An antibody Fv against an Actinomycetota acyl-CoA dehydrogenase

The starting design is an antibody Fv that sits across a mostly helical face of an acyl-CoA dehydrogenase from Actinomycetota and reaches onto a neighbouring loop. The target sequence may represent just one domain of the enzyme. All structures and outcomes described here are computed, and none has been measured in an experiment.

Target: MTLTELQPEPVELLGAACSRATSLIGPDLAALVSARITATLSGVPSTLDGDGLDDRDRDCLALVDQMLIDVASVSDATVASAARHFDSGGLSDFVTATYVTEARIRLGIAADLLLGGMA

Starting design: VH: EVQLVESGGGLVQPGGSLRLSCAASGFGGNYVTMHWVRQAPGKGLEWVASIFLNNNATSYADSVKGRFTISADTSKNTAYLQMNSLRAEDTAVYYCARTERIFSSDGSRLRYRTRLYWGQGTLVTVSS VL: DIQMTQSPSSLSASVGDRVTITCRASQSISKYLAWYQQKPGKAPKLLIYSASTLQSGVPSRFSGSRSGTDFTLTISSLQPEDFATYYCQQYYSTKYTFGQGTKVEIK

The predicted pose of the binder on its target:
């Protein structure tokens, strides 16, 4: 049985939270964050200076990377570099969307390894 | 051959409802956004709504929020626009558009590419 | 919402002319601006994204630039097929907005 079949309400609420949080940062940033977290958690190496990334993308991904490794050690410089691309409240939207997305991706990985998959 | 085909346009009275469909074929990719963009006769382009297919995150123009709903059925590669409480100012050609985001790694660098596709449009006329 | 103010609303030009179209954002949008070309009865065609990156298959006579919140589309030598309406569009925010359009007509 899939996790959705075993836990339909928690999975639905996590999906709704993820959808709501990512709508605050838009689909472009949401896609970028999802791809980066998926690659990192799947052990696929990449750098921040990839083709097709602009300054906002690189600064935001640098913050995502540090949040995944050790959020307590995120430097003021990394936060400031990402924050300059947002208006008031935009950084908190981005941080929230990042963590909700991470939770959903980690849950999917765990469901694939331990259960019959996510859905 | 990459294609977007809109359908569901037509004549409808004010206050009525209409559902547009956008069928996609020939596409691949894991990070897709579908859009509706409209153009009133003789006027410029106006973005209407978007849906990020990976998690169904949506956004709407203020002019349609609460009246229009964008949705998608990924198993059919189709996006929809449910239009309720239609007004004369909603009269336009409605274009479907698709943004594909492609990420790849060569072991050291992340390659990010964006491809954008448009359908040919479907006409919605709101008139008595 | 982010307002995109495009100018001029129309212009007349001859084949071979250098044409410049300007788009101003009401707030910072970083580089997240696209330029589109639209001919009558056709869907818009993407020319430039990320302010200055030329879309594949678009002639090199098209270029884009940014100075702060001011964005410019330049056609270095206008060709007969370039008579069309041009739109800028920001995709920085979750609510995309287009400029009003610039119609480029034959003189």
């Amino acid at each position: 049985m899939t996790l959705t079949e075993l836990q339909p309400e928690p999975v639905e609420l996590l999906g709704a939270a993820c959808s709501r949080a990512t709508s605050l940062i838009g689909p472009d940033l949401a896609a970028l964050v999802s791809a980066r977290i998926t690659a990192t958690l799947s052990g696929v190496p990449s750098t921040l200076d990839g083709d097709g990334l602009d300054d906002r993308d690189r600064d935001c991904l640098a913050l995502v990377d540090q949040m995944l490794i050790d959020v307590a050690s995120v430097s003021d410089a990394t936060v400031a570099s990402a924050a300059r691309h947002f208006d008031s409240g935009g950084l908190s939207d981005f941080v929230t969307a990042t963590y909700v997305t991470e939770a959903r991706i980690r849950l999917g990985i765990a469901a694939d390894l331990l259960l019959g998959g996510m859905a | 051959e990459v294609q977007l085909v809109e359908s569901g346009g037509g004549l409808v009275q004010p206050g009525g409802s209409l559902r547009l469909s956008c069928a996609a074929s020939g596409f691949g990719g894991n990070y897709v956004t579908m859009h509706w963009v409209r153009q009133a006769p003789g006027k410029g382009l106006e973005w209407v709504a978007s849906i990020f297919l990976n998690n169904n995150a949506t956004s709407y123009a203020d002019s349609v929020k609460g009246r229009f709903t964008i949705s998608a059925d990924t198993s059919k590669n189709t996006a929809y626009l449910q239009m309720n409480s239609l007004r004369a100012e909603d009269t336009a050609v409605y274009y479907c558009a698709r943004t594909e985001r492609i990420f790849s790694s060569d072991g050291s660098r992340l390659r990010y590419r964006t491809r954008l596709y448009w359908g040919q449009g479907t006409l919605v006329t709101v008139s008595s | 919402d982010i307002q995109m103010t495009q100018s001029p609303s129309s212009l007349s030009a001859s084949v071979g002319d250098r044409v410049t179209i300007t788009c101003r954002a009401s707030q910072s949008i970083s580089k997240y601006l696209a330029w589109y070309q639209q001919k009558p009865g056709k869907a818009p065609k993407l020319l430039i994204y990320s302010a200055s990156t030329l879309q594949s298959g678009v002639p090199s006579r098209f270029s884009g630039s940014r100075s702060g919140t001011d964005f410019t589309l330049t056609i270095s030598s206008l060709q007969p097929e370039d008579f069309a309406t041009y739109y800028c569009q920001q995709y920085y925010s979750t609510k995309y907005t287009f400029g009003q359009g610039t119609k480029v007509e034959i003189k």

HC and LC mark the binder's heavy and light chains, and residues without either prefix belong to the target. Numbering runs sequentially along each chain and follows no antibody scheme.

CDR-H2 lies along the target helix bearing Ser19, Thr22 and Ser23, where HC Ala57 packs and HC Asn55 hydrogen-bonds to Thr22. The next helical stretch, from Pro27 to Ala35, is covered by HC Tyr31, Thr33, Phe52 and Phe103. Its Asp28 forms a salt bridge with HC Arg101 and a hydrogen bond with LC Tyr96. The long CDR-H3 extends to the loop from Ser46 to Asp54, with HC Arg111 pairing with Asp51 and HC Tyr112 resting on Leu53. At the sides, LC Tyr32 meets Asp54, Arg56 and Asp57, and LC Thr94 lies against Ile25 and Gly26.

The first candidate carries LC T94S, in CDR-L3, and comes out ahead of the starting design in the prediction. The threonine packs against Ile25 and Gly26, whereas the serine hydrogen-bonds to the backbone of Ser23. Losing the methyl group may give the hydroxyl more freedom to approach the end of that helix. The swap is carried forward.

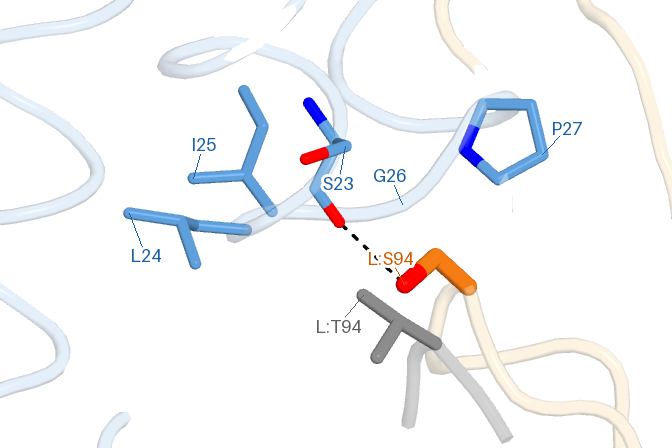
LC T94S beside target Ser23, Ile25 and Gly26, with the old side chain in gray, the new one in orange and the target's residues in blue. In every panel, a dashed line is a polar contact in that particular model; only those that persist from model to model count as bonds in the text.

With HC N55R, in CDR-H2, the modelled interface deteriorates sharply. The asparagine hydrogen-bonds to Thr22 and uses its backbone to bond with Ser19, but the arginine version has no reliable docked position, so its contacts cannot be read. A long, positive side chain is plausibly a poor fit so close to the helix and to the target's own Arg104. The swap is dropped.

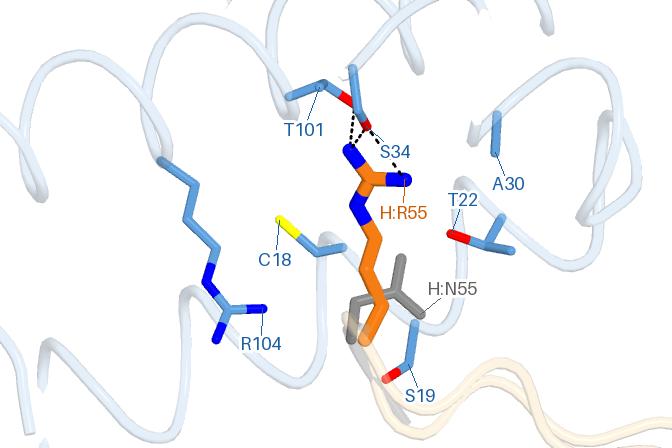
HC N55R with target Cys18, Ser19, Thr22 and Arg104.

The next candidate combines HC N54E in CDR-H2 with HC R111T in CDR-H3, and its predicted affinity is higher. HC Asn54 has no stable contact, while the glutamate forms a salt bridge with Arg104. HC Thr111 gives up the arginine's salt bridge to Asp51 and simply packs against that residue, and HC Asn55 gains contact with Cys18. The new charge pair is an appealing explanation, but neither swap is tested alone, so the credit stays with the pair. Both join the best design so far.

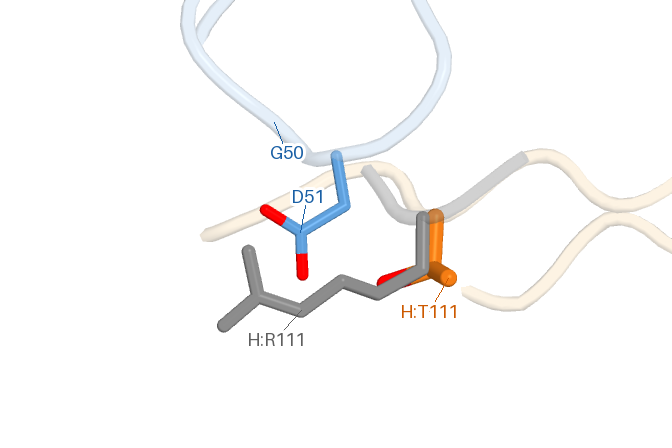
HC R111T next to target Gly50 and Asp51.

LC S94Y comes out behind in the prediction. In this comparison the serine only grazes Ser23, Gly26 and Pro27, and the tyrosine lies more fully against Ser23, Leu24 and Gly26. Elsewhere, HC Phe52 picks up Ala30, and HC Arg101 trades its contact with Pro27 for one with Ala31. The ring may be nudging the binder out of place. Since serine also does better than threonine, this spot seems to suit a small side chain, and serine stays.

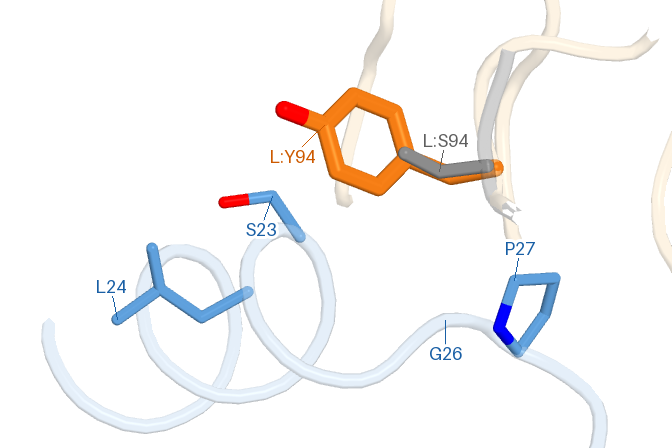
LC S94Y among target Ser23, Leu24, Gly26 and Pro27.

Predicted affinity is essentially unchanged by LC Y91F, in CDR-L3. Either ring makes only glancing contact with Asp28, which suggests that the hydroxyl contributes little. Hydrogen bonds to Ser23 appear from the backbone of HC Thr58 and from LC Ser94, without any net benefit. The best design so far keeps its tyrosine.

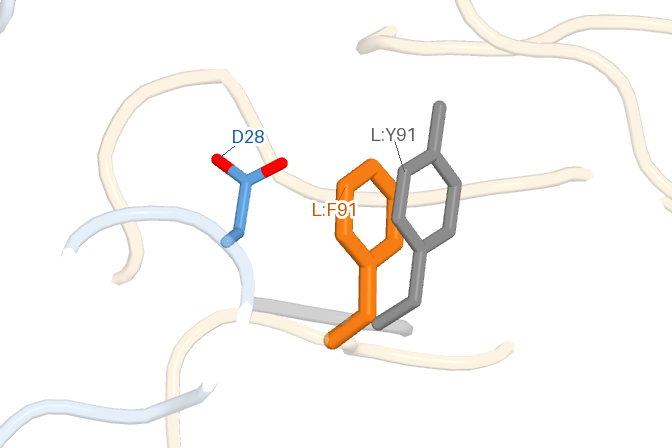
LC Y91F near target Asp28.

HC N55P falls far behind in the prediction. In the best design so far, the asparagine nestles against Cys18 and Ser19 and hydrogen-bonds to both Thr22 and the Cys18 backbone. With proline, no dependable arrangement of the complex emerges. Proline has no polar side chain, lacks a backbone NH and restricts the shape of the loop, and any of these could disturb such a close polar fit. It is not kept.

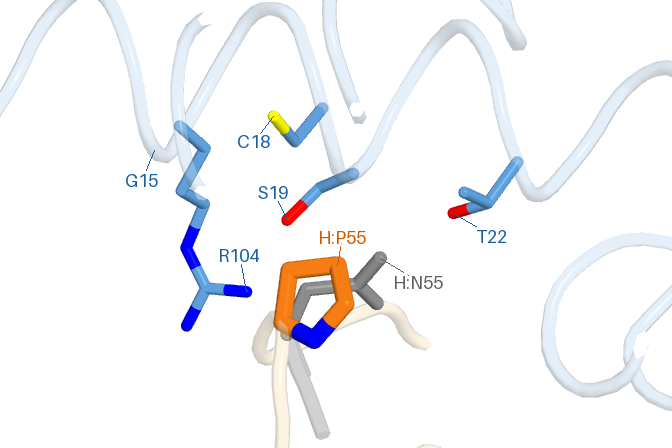
HC N55P with target Cys18, Ser19 and Thr22.

For LC Y96F, in CDR-L3, predicted affinity is lower. By now the tyrosine merely brushes Pro27, and the phenylalanine makes no lasting contact. HC Phe52 also loses its packing on Thr22, and HC Asn55 its packing on Ser19. The tyrosine's slight direct contact hardly explains the result, though it may help hold the neighbouring loops in position. Tyrosine is retained.

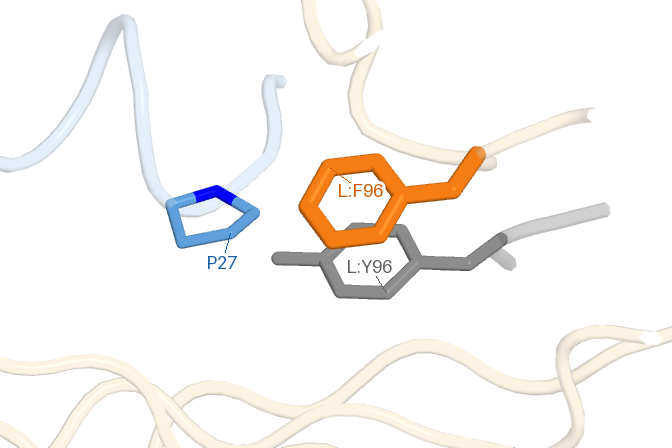
LC Y96F near target Pro27.

The candidate with HC N55D comes out far ahead in the prediction. Like the asparagine, the aspartate packs on Cys18 and Ser19 and hydrogen-bonds to Thr22. It also packs on Thr22, and a bond from its own backbone to Ser19 takes the place of the bond to the Cys18 backbone. Farther away, HC Ser105 bonds to Ser46 and LC Ser94 to the Ser23 backbone, while LC Lys31 loses a bond to the Gly52 backbone.

Aspartate keeps the compact shape that arginine and proline lack, and its carboxylate is a strong acceptor for a threonine hydroxyl. The negative charge may also suit the neighbourhood of Arg104, although no salt bridge is seen from this position. This candidate becomes the best design so far.

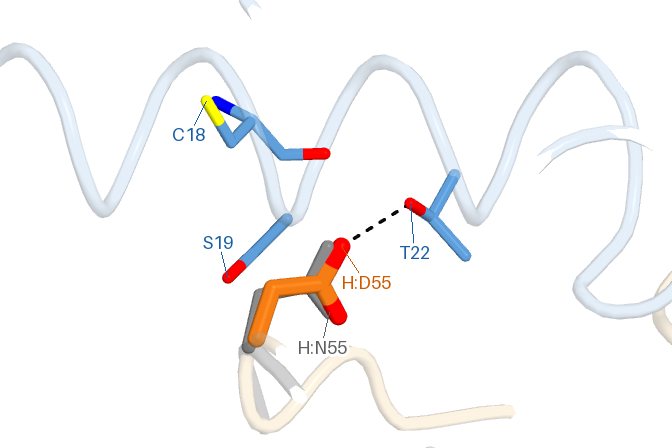
HC N55D against target Cys18, Ser19 and Thr22.

With HC R113W, in CDR-H3, the modelled interface deteriorates. Neither side chain holds a contact with the target, yet HC Ser105 loses its bond to Ser46, HC Arg109 comes off Asp49, and the backbone bond between HC Leu110 and Thr47 disappears. The effect is presumably indirect, with the bulky ring altering how CDR-H3 presents itself to the target loop. Arginine stays.

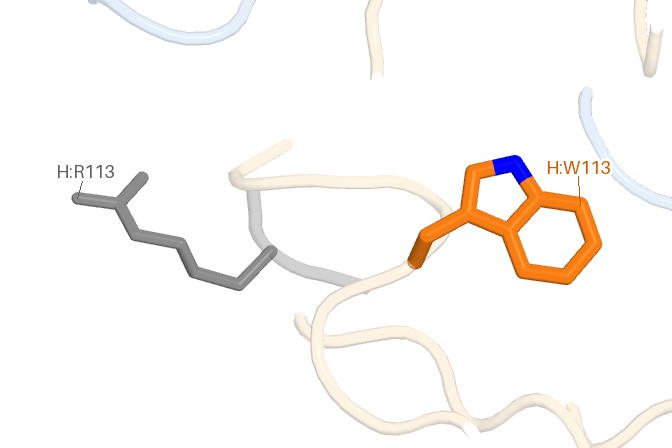
HC R113W, with the old binder laid onto the new pose and no target residue close enough to be drawn.

HC A57L, in CDR-H2, lowers predicted affinity. The alanine sits against Ser19 and Thr22, while the leucine lies farther along, on Thr22 and Ser23. HC Thr111 gains contact with Gly50, and LC Lys31 bonds to the Gly52 backbone and pairs with Asp57. However, packing is lost between HC Phe52 and Ala31, HC Asp55 and Thr22, and HC Tyr112 and Leu53. The larger side chain probably props CDR-H2 away from the helix, and the swap is left out.

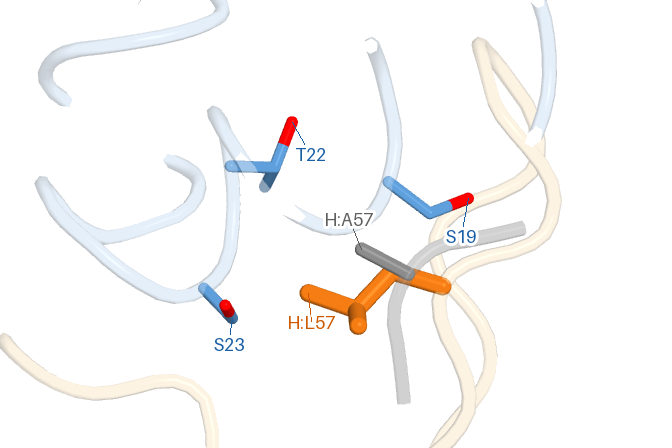
HC A57L along target Ser19, Thr22 and Ser23.

Pairing HC F103W in CDR-H3 with LC Y96K makes predicted affinity much lower. The phenylalanine covers Ala31, Leu32 and Ala35, and the tryptophan keeps Leu32 and Ala35 but misses Ala31. The lysine only skims Pro27 and Asp28, forming no salt bridge. HC Arg101 leaves Pro27, and the bonds from HC Ser105 to Ser46 and between the HC Ser108 and Thr47 backbones are lost. An oversized ring or the removal of LC Tyr96, already costly with phenylalanine, could be responsible. The two effects cannot be separated, and neither swap is kept.

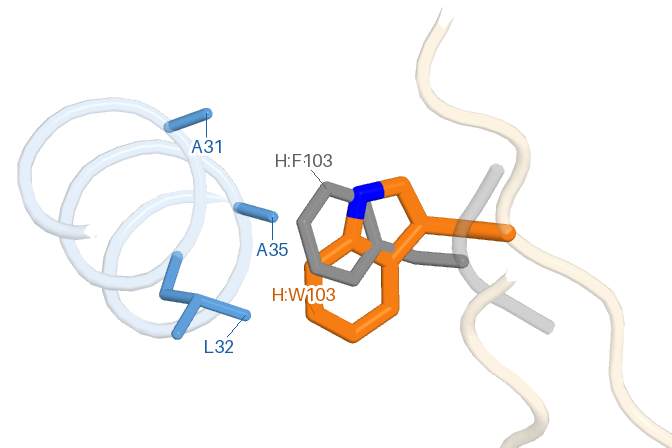
HC F103W over target Ala31, Leu32 and Ala35.

HC F52N, in CDR-H2, brings a steep deterioration of the modelled interface. The phenylalanine spans Thr22, Pro27 and Ala31, bridging the two helical stretches, whereas the asparagine has no steady hold on the target. Nearby, HC Asp55 loses its packing on Cys18 and Ser19 and its backbone bond to Ser19. New links from HC Arg109 to Asp51 and from LC Lys31 to the Gly52 backbone do not compensate. The broad nonpolar ring appears both to cover this patch and to steady the rest of CDR-H2, and it stays.

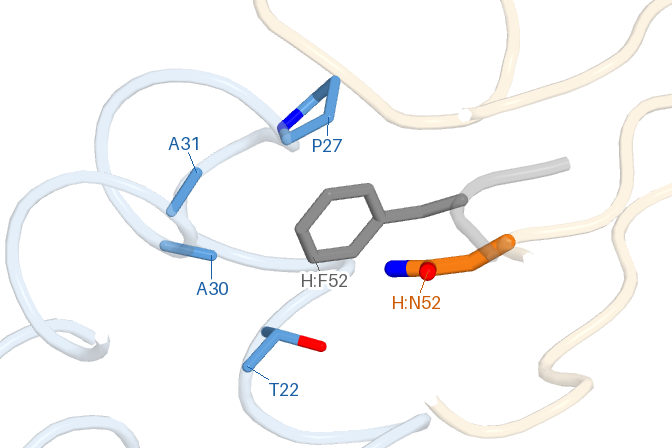
HC F52N facing target Thr22, Pro27, Ala30 and Ala31.

The candidate carrying HC R101I, in CDR-H3, lands far behind in the prediction. The arginine lies along Pro27 and Asp28 and forms a salt bridge with the latter. Isoleucine packs on Ala31 and Leu32 instead, and HC Phe103 loses its hold on those same residues. HC Tyr31 gains bonds to Thr38 and the Ser34 backbone, and HC Thr33 meets Pro27, but the HC Ser105 bond to Ser46 goes. The likely cost is that Asp28 loses its positive partner while the isoleucine competes for a surface that was already covered. Arginine is retained.

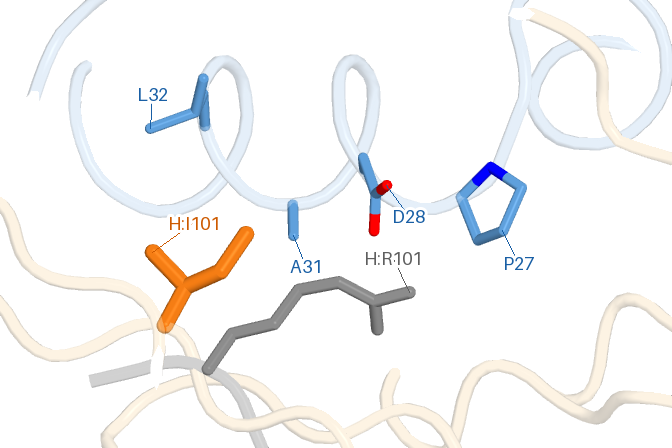
HC R101I with target Pro27, Asp28, Ala31 and Leu32.

When HC F52L and HC Y112H are made together, predicted affinity drops steeply. The candidate has no trustworthy binding pose to examine. It gives up the phenylalanine on Thr22, Pro27 and Ala31, along with the CDR-H3 tyrosine that packs on Leu32, Gly52 and Leu53 and bonds backbone to backbone with Asp51. Shrinking both side chains probably leaves too little nonpolar cover, though the share of each swap is unknown. Both are discarded.

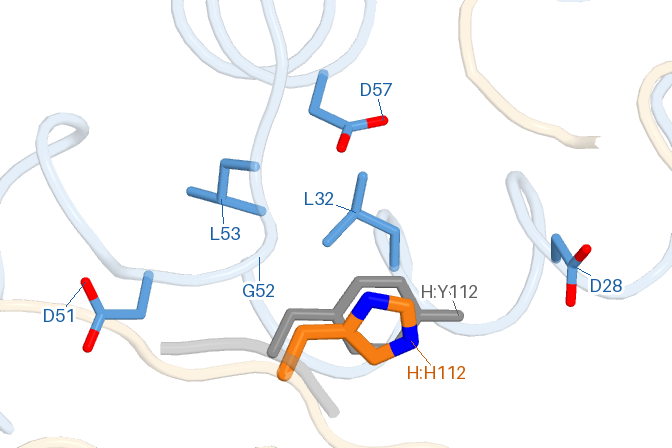
HC Y112H among target Leu32, Asp51, Gly52 and Leu53.

HC Y112F comes out behind in the prediction. The phenylalanine preserves the tyrosine's packing and its backbone bond with Asp51, so the direct contacts do not account for the decline. Around it, HC Ser105 switches from Ser46 to the Pro45 backbone, HC Arg109 moves from Asp49 to a salt bridge with Asp51, and HC Arg101 gains Ala31. HC Leu110 also loses its backbone bond with Thr47. The tyrosine hydroxyl may help keep CDR-H3 aligned with the target loop, and the swap is not adopted.

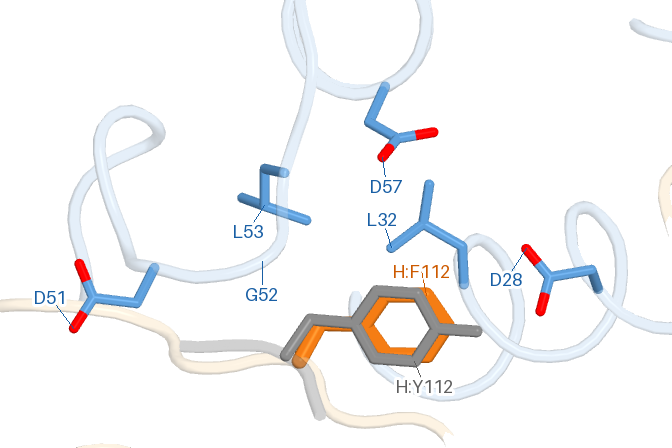
HC Y112F with target Leu32, Asp51, Gly52 and Leu53.

With HC D55L and HC A57R together, the modelled interface deteriorates severely. Leucine cannot reproduce the aspartate's hydrogen bond to Thr22, and arginine adds length and charge where alanine fits closely against Ser19 and Thr22. No convincing pose is found, so new contacts cannot be assigned. The result agrees with earlier swaps at both positions without showing which matters more, and neither is carried forward.

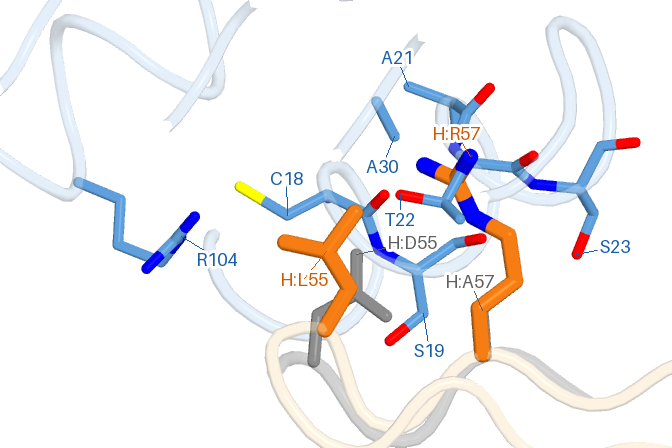
HC D55L and HC A57R laid onto the earlier design's pose, near target Cys18, Ser19, Thr22 and Ser23.

Predicted affinity is much lower with HC Y31P, in CDR-H1. The tyrosine stretches over Ala31, Ser34 and Ala35, while proline reaches only Ala31, and HC Tyr112 loses contact with Gly52. The loss of a broad ring against the helix is a likely cause, and proline may also distort the loop. Tyrosine stays.

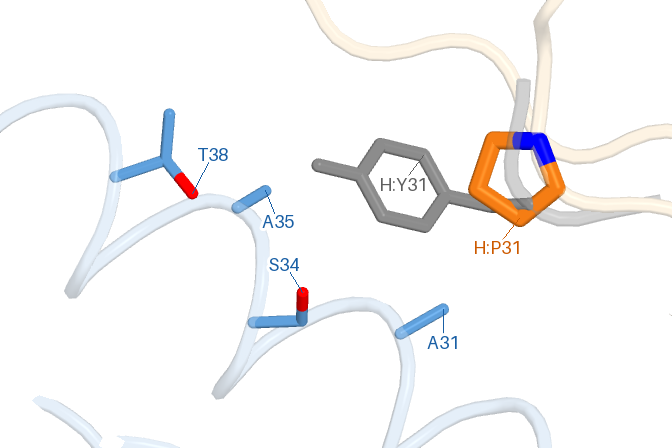
HC Y31P beside target Ala31, Ser34 and Ala35.

The best design overall carries LC T94S, HC N54E, HC R111T and HC N55D. It comes out far ahead of the starting design in the prediction, and its interface is modelled with confidence.

Final design: VH: EVQLVESGGGLVQPGGSLRLSCAASGFGGNYVTMHWVRQAPGKGLEWVASIFLEDNATSYADSVKGRFTISADTSKNTAYLQMNSLRAEDTAVYYCARTERIFSSDGSRLTYRTRLYWGQGTLVTVSS VL: DIQMTQSPSSLSASVGDRVTITCRASQSISKYLAWYQQKPGKAPKLLIYSASTLQSGVPSRFSGSRSGTDFTLTISSLQPEDFATYYCQQYYSSKYTFGQGTKVEIK

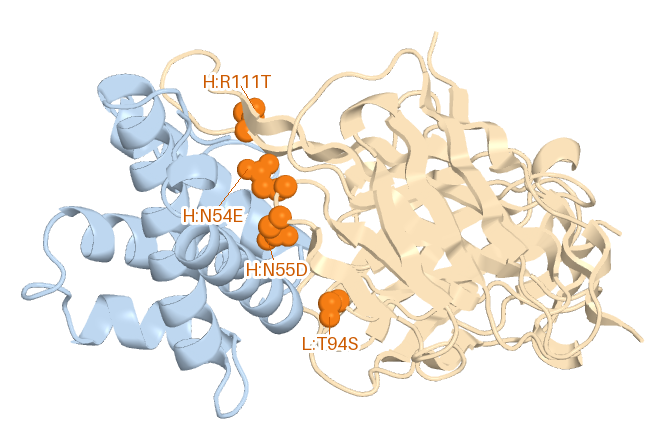
The whole final complex, with the target in pale blue, the binder in pale orange and the side chains that differ from the start as orange spheres.

Against the helix bearing Cys18, Ser19 and Thr22, the predictions favor compact side chains: aspartate at HC 55 to bond with Thr22, alanine at HC 57, and serine at LC 94 beside Ser23. Glutamate at HC 54 pairs with Arg104, though its benefit is seen only together with threonine at HC 111. On the next helix, they favor aromatic cover from HC Tyr31, Phe52 and Phe103, with HC Arg101 supplying a positive charge for Asp28. The evidence for HC Phe103 is less direct, since it is never swapped alone.

Along the target loop, the favored arrangement keeps HC Tyr112 on Leu32 and Leu53, HC Ser105 bonded to Ser46, and the CDR-H3 backbone paired with Thr47 and Asp51. HC Arg113 and LC Tyr96 are worth keeping despite little or no direct contact, while LC 91 accepts tyrosine or phenylalanine. The predictions argue against added bulk at HC 55, HC 57 or LC 94, proline at HC 31 or HC 55, shrinking the central aromatic side chains, and leaving Asp28 without its arginine.